# Designing a minibinder for acidic phospholipase A2 PLA-1-like

The target is acidic phospholipase A2 PLA-1-like, from Apodinae.

Target sequence: MNSLLAFLVLFAWGLSPAPGSLWNLHEMITKVTGRNALLYYSFYGCYCGMGGRGQPKDPTDKCCQLHDTCYNNLIRYSCNAKMKNYHYSWSGGSPSCQKDNLCGKFSCECDRSLALCLKRNLGSYSKRYRFYPKHQCQ

Starting binder: VEDILEIMDKLLDSEFDDDTFEKFAKALNEFFEAFKKASPEERKKLEEKFAKIAKKLKSKPTEYLNKFFDYLEENGVENEKALFFFVKTLLAVQ

In silico complex, binder last:
């Protein structure tokens, strides 16, 4: 049992042939923005990476706040978007969510909206928020 | 594999430069590959030690993390899955 929990929580998840939507999200953001999502958005502001509270620091952080809300809406309908694998294609320089069950399609749409929002706000991205201490979010 | 983690821990006490970042990134990649091959019992021990290293790195001044991530951006990420694994661990140890 402990081995299965360790497998699921930290280290084996990245090895699974069916990674969750978090890997899909990383790939989509990276392709849409041209920036490595792990390096740029994992700890950004009050909402990017791990969900939080308080006022978003800037437009990039606002994108992440809206995405957290998008995911939370799906959880309320028994859809765990963080764990849901989906399929999307790349068409005309933007992601296109494929036909899927409703949870997969909505998870993909949450991620697509975030990726496009981050791209629109690249011009105001600030390194001072890249590793923002979340306990300072009010 | 535990010797790799000891190298990473000592690197966090070293000078804040590109040579240190290169060594840390290589050790991270080697650790991730070894972790994938470890038995479930070994993984639990390695997980606990790796979490301590992640927590130590997170306690460094923000400038340290910024410079390390700038280094990775400038020199390319050789192993995206190892970086994903590392970032997830950094998020979890708060």
């Amino acid at each position: 049992m402990n081995s299965l929990l360790a497998f699921l929580v930290l280290f084996a998840w990245g090895l699974s042939p069916a990674p969750g939507s978090l890997w899909n999200l990383h790939e989509m953001i990276t392709k849409v923005t041209g920036r490595n999502a792990l390096l740029y958005y994992s700890f950004y502001g009050c909402y990017c990476g791990m969900g939080g509270r308080g006022q978003p620091k800037d437009p990039t952080d606002k994108c992440c706040q809206l995405h957290d809300t998008c995911y939370n809406n799906l959880i309320r309908y028994s859809c765990n978007a963080k764990m849901k694998n989906y399929h999307y294609s790349w068409s005309g320089g933007s992601p296109s969510c494929q036909k899927d069950n409703l949870c997969g399609k909505f998870s993909c749409e949450c991620d697509r909206s975030l990726a496009l929002c981050l791209k629109r706000n690249l011009g105001s991205y600030s390194k001072r928020y890249r590793f923002y201490p979340k306990h300072q979010c009010q | 594999v535990e010797d790799i983690l000891e190298i990473m821990d000592k690197l966090l006490d070293s000078e804040f430069d590109d040579d240190t970042f290169e060594k840390f990134a290589k050790a991270l990649n080697e650790f991730f590959e070894a972790f994938k091959k470890a038995s479930p019992e070994e993984r639990k021990k390695l997980e606990e030690k790796f979490a301590k290293i992640a927590k130590k790195l997170k306690s460094k001044p923000t400038e340290y993390l910024n410079k390390f991530f700038d280094y990775l951006e400038e020199n390319g990420v050789e192993n995206e899955k190892a970086l994903f694994f590392f970032v997830k661990t950094l998020l979890a140890v708060q």

All structures are modelled, and the effects on binding are estimates that no experiment has tested.

## p.Lys81Glu + p.Thr89Gln

Problem: Is this mutant bad news for binding, compared with the starting design, our first reference?

Solution: No, the predicted news is neutral, so the reference stays. The binder settles differently, with Glu81 only grazing the target's Trp23, where lysine rested. Position 89 loses a faint contact with target Phe11. Neither contact seems essential.

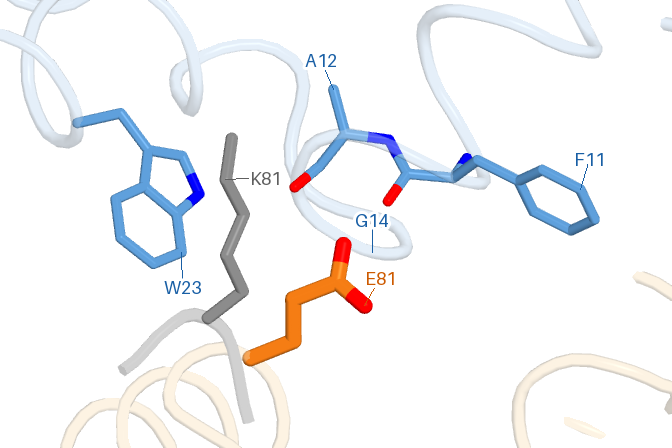
p.Lys81Glu near target Trp23 and Phe11, with the old side chain gray, the new one orange and target residues blue. Only one of the repeated predictions is pictured each time, with dashes for its possible hydrogen bonds; the text follows the consensus of the predictions, so the two can differ.

## p.Pro40Glu + p.Leu83Arg + p.Lys88Ile

Problem: Characterise this mutant's binding.

Solution: Predicted binding is impaired. Arg83 keeps leucine's contacts with target Leu38 and Leu39, but a charge probably suits these greasy neighbours poorly. The binder moves and position 88 loses target Trp13, while position 40 stays off the interface.

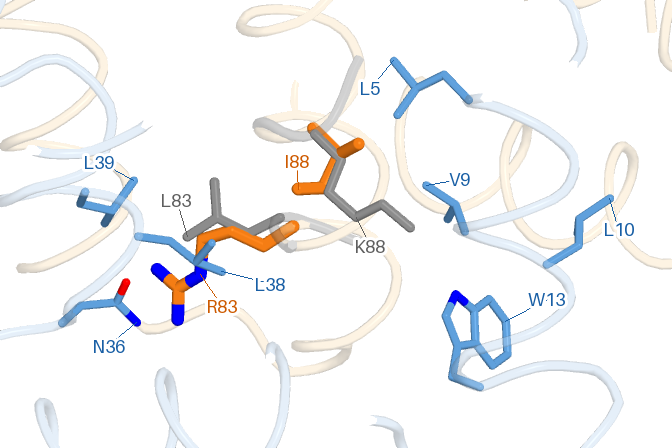
p.Leu83Arg and p.Lys88Ile with target Trp13, Leu38 and Leu39.

## p.Phe35Leu + p.Leu65Met

Problem: Do these substitutions weaken the interaction?

Solution: No, the modelled interaction is essentially unaffected. Methionine, hydrophobic like leucine, preserves the contact with target Phe131. Leu35 newly reaches target Leu15, without a net benefit.

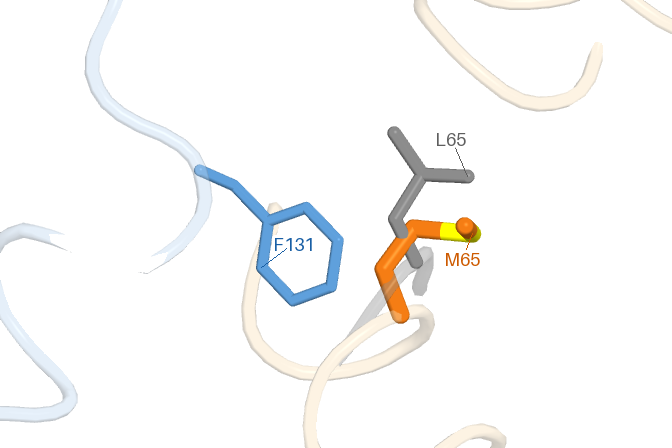
p.Leu65Met beside target Phe131.

## p.Phe32Asn + p.Lys88Arg + p.Leu90Trp

Problem: Which direction does affinity move here?

Solution: Downward, by prediction. Position 32 trades target Leu15 for Trp13, which position 88 leaves to brush Leu22. Trp90 keeps target Phe43 and adds Phe131, but its bulk may contribute to the binder's repositioning.

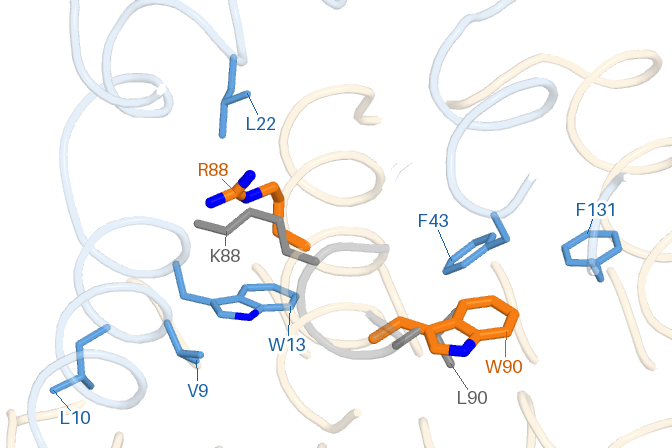
p.Lys88Arg and p.Leu90Trp with target Trp13, Leu22, Phe43 and Phe131.

## p.Lys88Met + p.Leu90Met

Problem: Is this pair bad news for binding?

Solution: No, good news: predicted binding rises, and this mutant becomes the reference. Position 88 switches from target Trp13 to Leu8, while Met90 retains target Phe43. The binder resettles, bringing its Phe32 and Phe35 against target Ala12. Flexible, uncharged chains plausibly fit these hydrophobic surfaces, though neither substitution can take the credit alone.

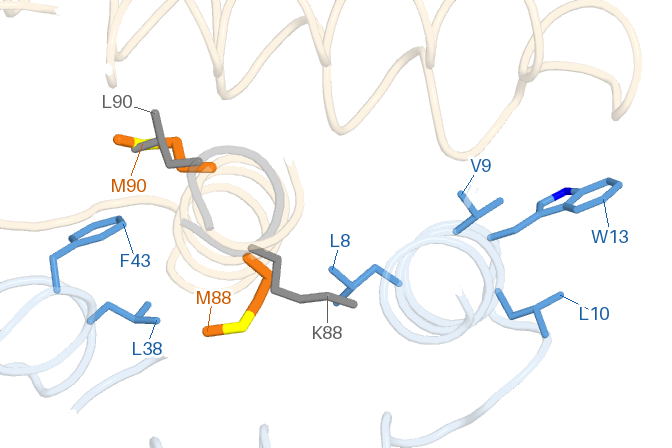
p.Lys88Met and p.Leu90Met with target Leu8, Trp13 and Phe43.

## p.Lys36Val + p.Glu47Phe

Problem: Characterise the effect of this pair on binding.

Solution: Predicted binding is about unchanged, and the double-methionine reference stays. Position 36 lets go of target Ala12, and position 47 of target Val9. These contacts near the target's N-terminus appear dispensable.

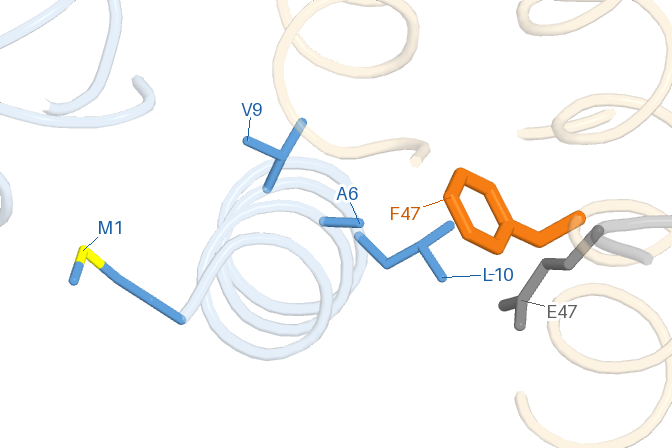
p.Glu47Phe near target Ala6, Val9 and Leu10.

## p.Phe84Tyr + p.Ala92Pro

Problem: Does this mutant weaken the interaction?

Solution: Yes, severely in the model. Tyr84 keeps target Trp23 and Leu38 but loses Phe11 and Leu22, and position 92 moves from target Leu5 to Met50 as the binder reorients. The added hydroxyl may suit this oily patch badly, and proline may distort the binder's helix.

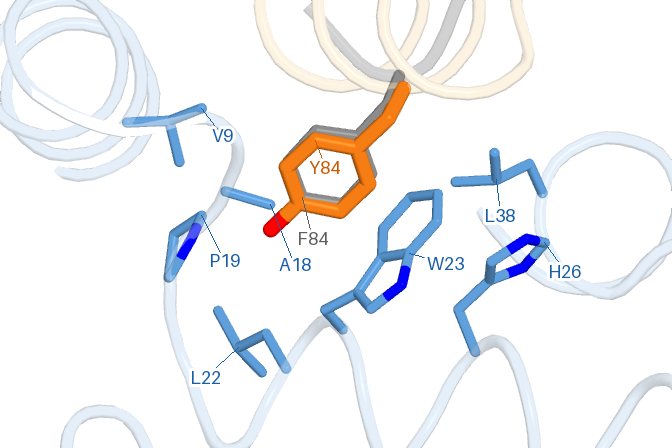
p.Phe84Tyr among target Leu22, Trp23 and Leu38.

## p.Pro40Phe + p.Glu80Asp

Problem: Which way does affinity go with this pair?

Solution: Nowhere much; predicted affinity stays put. The shorter Asp80 still touches target Trp23 and hydrogen-bonds to His26, but loses the bond to Asn36. The binder's Phe40 gains target Trp13, which might offset that loss.

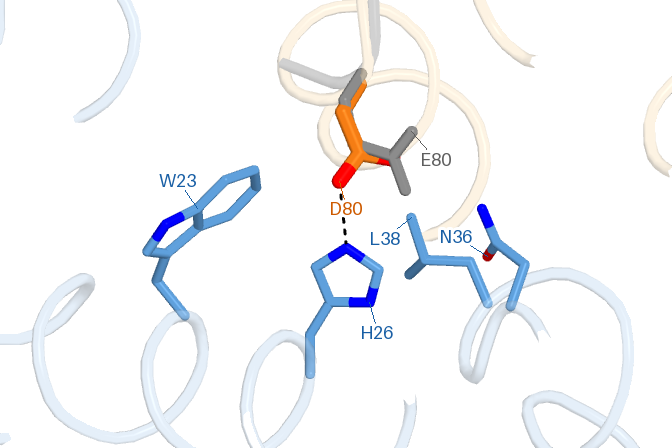
p.Glu80Asp with target Trp23, His26 and Asn36.

## p.Arg43Lys + p.Leu65Tyr + p.Met88Val

Problem: Are these substitutions bad news for binding?

Solution: Yes, predicted binding suffers. Tyr65 maintains the contact with target Phe131, but Lys43 gives up target Val9 and Trp13, and Val88 gives up Leu8. The shorter replacements may lack the reach.

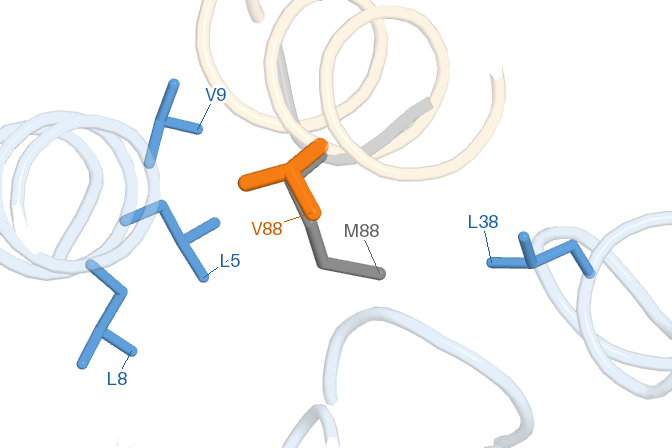
p.Met88Val near target Leu8 and Val9.

## p.Phe84Ile + p.Phe85Ile

Problem: Characterise binding with these isoleucines.

Solution: Predicted binding is greatly impaired. In a rearranged complex, Ile84 loses target Phe11 and Leu22, as tyrosine did, and position 85 exchanges target Leu8 for Val9. Hydrophobicity alone seems insufficient, so phenylalanine's flat shape may matter.

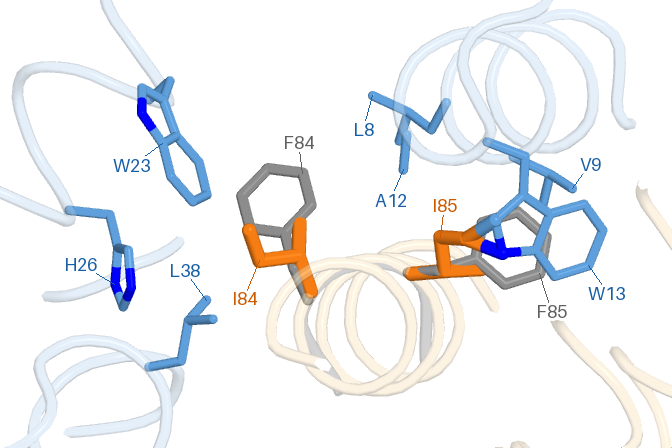
p.Phe84Ile and p.Phe85Ile with target Leu8, Val9, Trp23 and Leu38.

## p.Glu47Gln + p.Phe69Leu + p.Asp70Gln

Problem: Does this combination loosen the interaction?

Solution: Yes, the computed interaction weakens. Phe69 lay against target Leu39, Phe43 and Phe131, whereas leucine only skims Leu39 and Arg130. Neutral Gln70 cannot keep aspartate's salt bridges to target Lys127 and Arg130. Both losses probably matter more than Gln47's fading contact with target Val9.

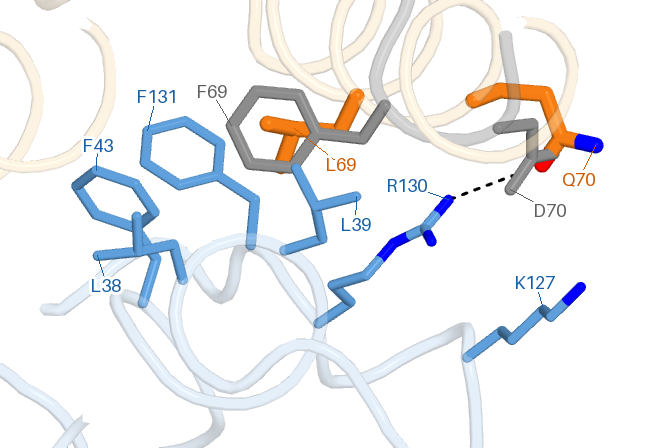
p.Phe69Leu and p.Asp70Gln with target Leu39, Phe43, Lys127, Arg130 and Phe131.

## p.Leu65Met + p.Leu83Met + p.Val87Ile

Problem: In which direction does this mutant move affinity?

Solution: Sharply downward, in a prediction too uncertain to place the binder or reveal new contacts. In the reference, Leu65 meets target Phe131, Leu83 meets Leu38 and Leu39, and Val87 meets Leu38 and Phe43. Met65 was tolerated earlier, so a poor fit at 83 or 87 is the likelier cause.

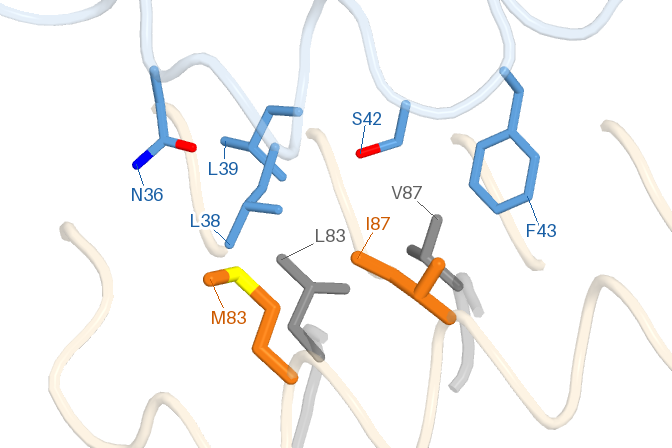
p.Val87Ile and p.Leu83Met near target Leu38, Leu39 and Phe43.

## p.Leu65Phe + p.Met88Tyr + p.Leu91Met

Problem: Is this set bad news for binding?

Solution: Yes, modelled binding declines. All the substituted positions keep their partners, with Tyr88 adding target Leu22 and Met91 adding target Ser42. The binder's Asn66 does lose its hydrogen bond to target Arg130, but the contacts offer no clear explanation.

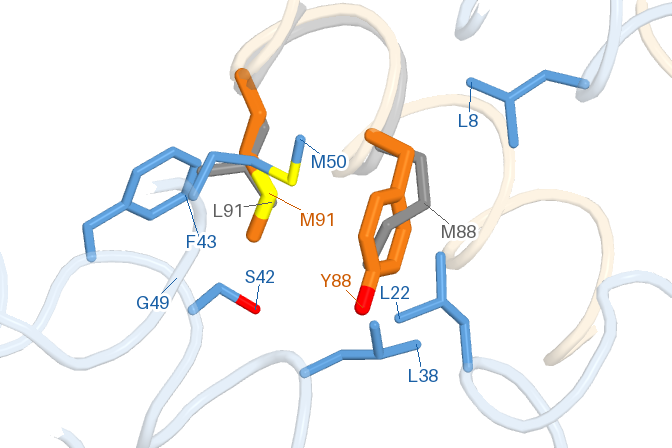
p.Leu91Met and p.Met88Tyr with target Leu8, Leu22, Ser42, Phe43 and Met50.

## p.Arg43Phe + p.Asp70Tyr

Problem: Characterise the binding outcome of this pair.

Solution: Impaired binding is predicted. Binder position 43 keeps target Val9 but loses Trp13. Tyr70 forfeits the salt bridges to target Lys127 and Arg130, again suggesting that this basic patch favors an acidic partner.

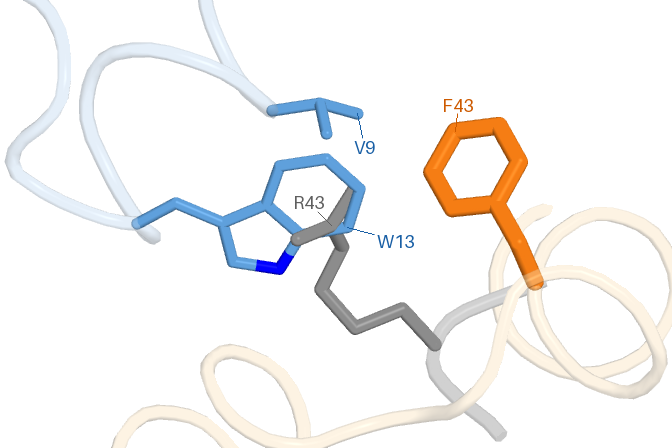
p.Arg43Phe with target Val9 and Trp13.

## p.Asn66His + p.Glu73Asp + p.Leu91Gln

Problem: Do these substitutions weaken the interaction?

Solution: No, the predicted interaction tightens, making this mutant the reference. His66 trades a hydrogen bond to target Arg130 for packing against Lys127 and Arg130, while keeping Phe131. Asp73 preserves the hydrogen bond to target Tyr40 and adds Leu39. Gln91 still touches target Phe43 and Met50, and its amide bonds to the Ser42 backbone, which leucine's side chain cannot do. Any of these could contribute.

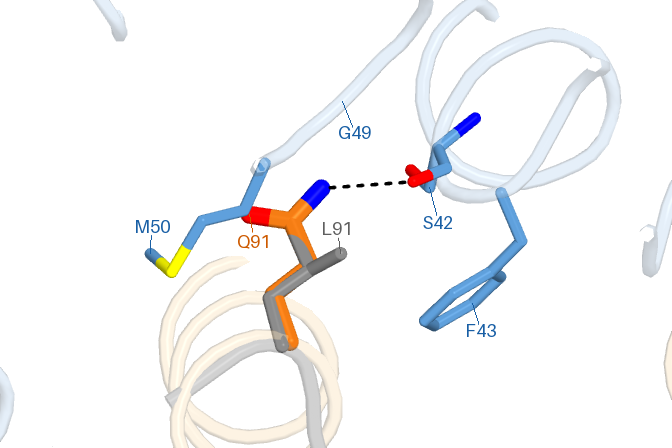
p.Leu91Gln with target Ser42, Phe43 and Met50.

## p.Asp73Trp + p.Lys81Val

Problem: Where does affinity go with this pair?

Solution: Far downward by prediction, with no reliable placement of the binder. Tryptophan replaces the small acid bonded to target Tyr40, and valine replaces the lysine against target Trp23. Position 81 tolerated glutamate earlier, so bulk at 73 is a plausible but unproven cause.

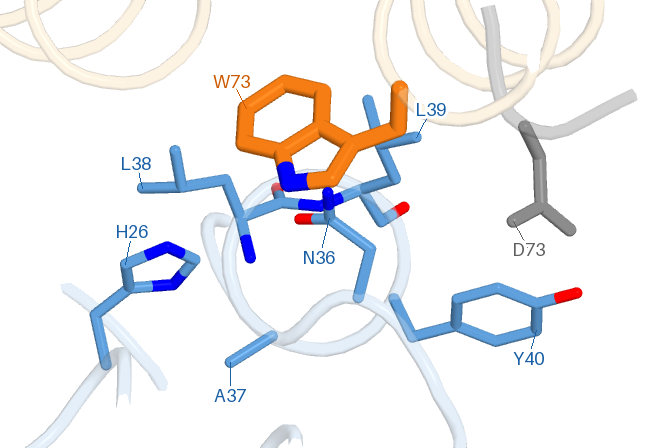
p.Asp73Trp near target Leu39 and Tyr40, with the mutant overlaid on the reference's pose.

## p.Phe50Gln + p.Asp73Gln

Problem: Do these glutamines spell trouble for binding?

Solution: Yes, predicted binding suffers badly. Gln73 still touches target Tyr40 but loses the hydrogen bond and the Leu39 contact, hinting that an acid works better here. The binder shifts, and position 50, previously off the interface, meets target Ala6. Removing its phenylalanine might also disturb the binder's fold.

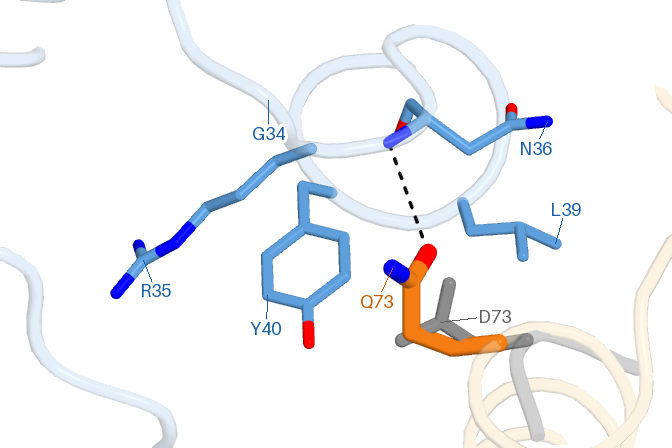
p.Asp73Gln beside target Leu39 and Tyr40.

## p.Leu65Tyr + p.Val87Thr + p.Met90Tyr

Problem: Characterise how this mutant binds.

Solution: Modelled binding is severely impaired. Tyr65 loses target Phe131 and the more polar Thr87 loses target Leu38, although positions 87 and 90 still meet Phe43. The binder moves, and its Asp70 parts from target Lys127. New salt bridges from Asp73 to target Lys127 and Arg130 apparently cannot replace the lost packing.

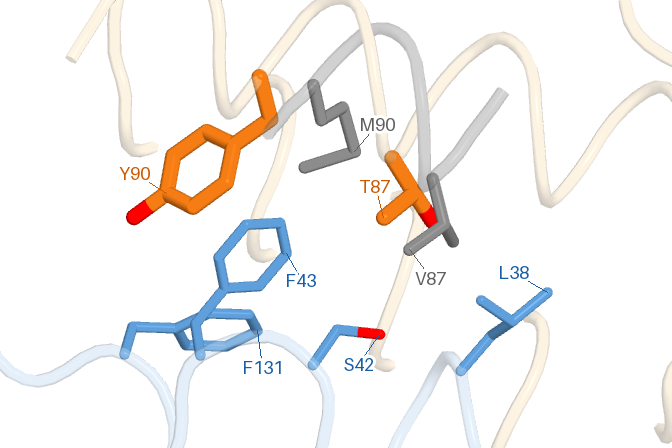
p.Val87Thr and p.Met90Tyr with target Leu38, Phe43 and Phe131.

## p.Phe50His + p.Ala51Leu

Problem: Does this pair weaken the interaction?

Solution: No, the predicted interaction hardly changes, and the reference stands. Position 50 remains away from the target, and Leu51 picks up target Leu5 without a net gain.

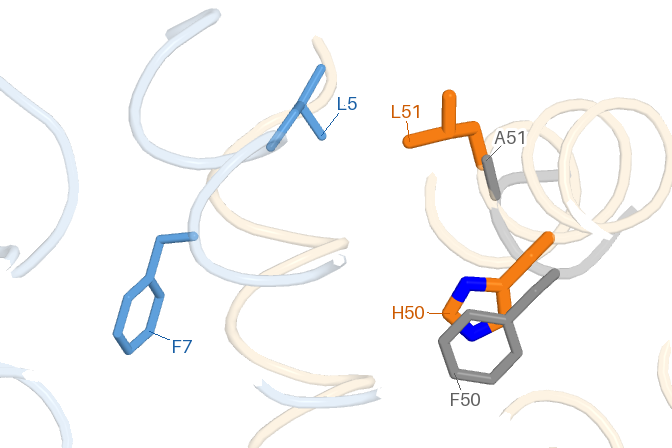
p.Ala51Leu and p.Phe50His near target Leu5 and Phe7.

## What this target wants from a binder

The best design carries p.Asn66His + p.Glu73Asp + p.Lys88Met + p.Leu90Met + p.Leu91Gln. Its interface is modelled with confidence, and its predicted binding is far better than the starting design's.

Final binder: VEDILEIMDKLLDSEFDDDTFEKFAKALNEFFEAFKKASPEERKKLEEKFAKIAKKLKSKPTEYLHKFFDYLDENGVENEKALFFFVMTMQAVQ

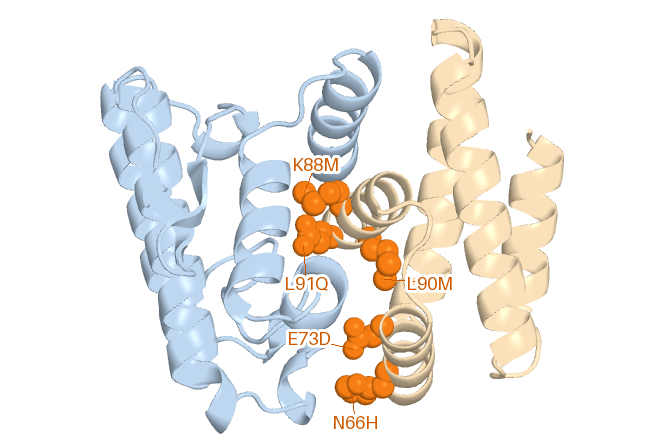
The final complex, with the target pale blue, the binder pale orange and the substituted side chains as orange spheres.

The binder's fourth and fifth helices carry the interface. Because substitutions came in groups, preferences at single positions are inferences.

The predictions favor a hydrophobic centre: Phe69, Leu72, Leu83, Val87 and Met90 over the target's Leu38, Leu39 and Phe43, with Phe84 against target Leu22 and Trp23, and Leu65 against Phe131. Methionine is also favored at 88, although it has no steady contact in the final model.

Around this centre, they favor polar partners: His66 and acidic Asp70 at target Lys127 and Arg130, Asp73 at Tyr40, an acid at 80 for His26, and Gln91 at the Ser42 backbone.

They disfavor losing the acids at 70 and 73, replacing Phe69 or Phe84, altering Leu83 or Val87, and placing aromatic rings at 65, 88 or 90. Extra contacts with the target's N-terminal stretch bring no dependable predicted gain.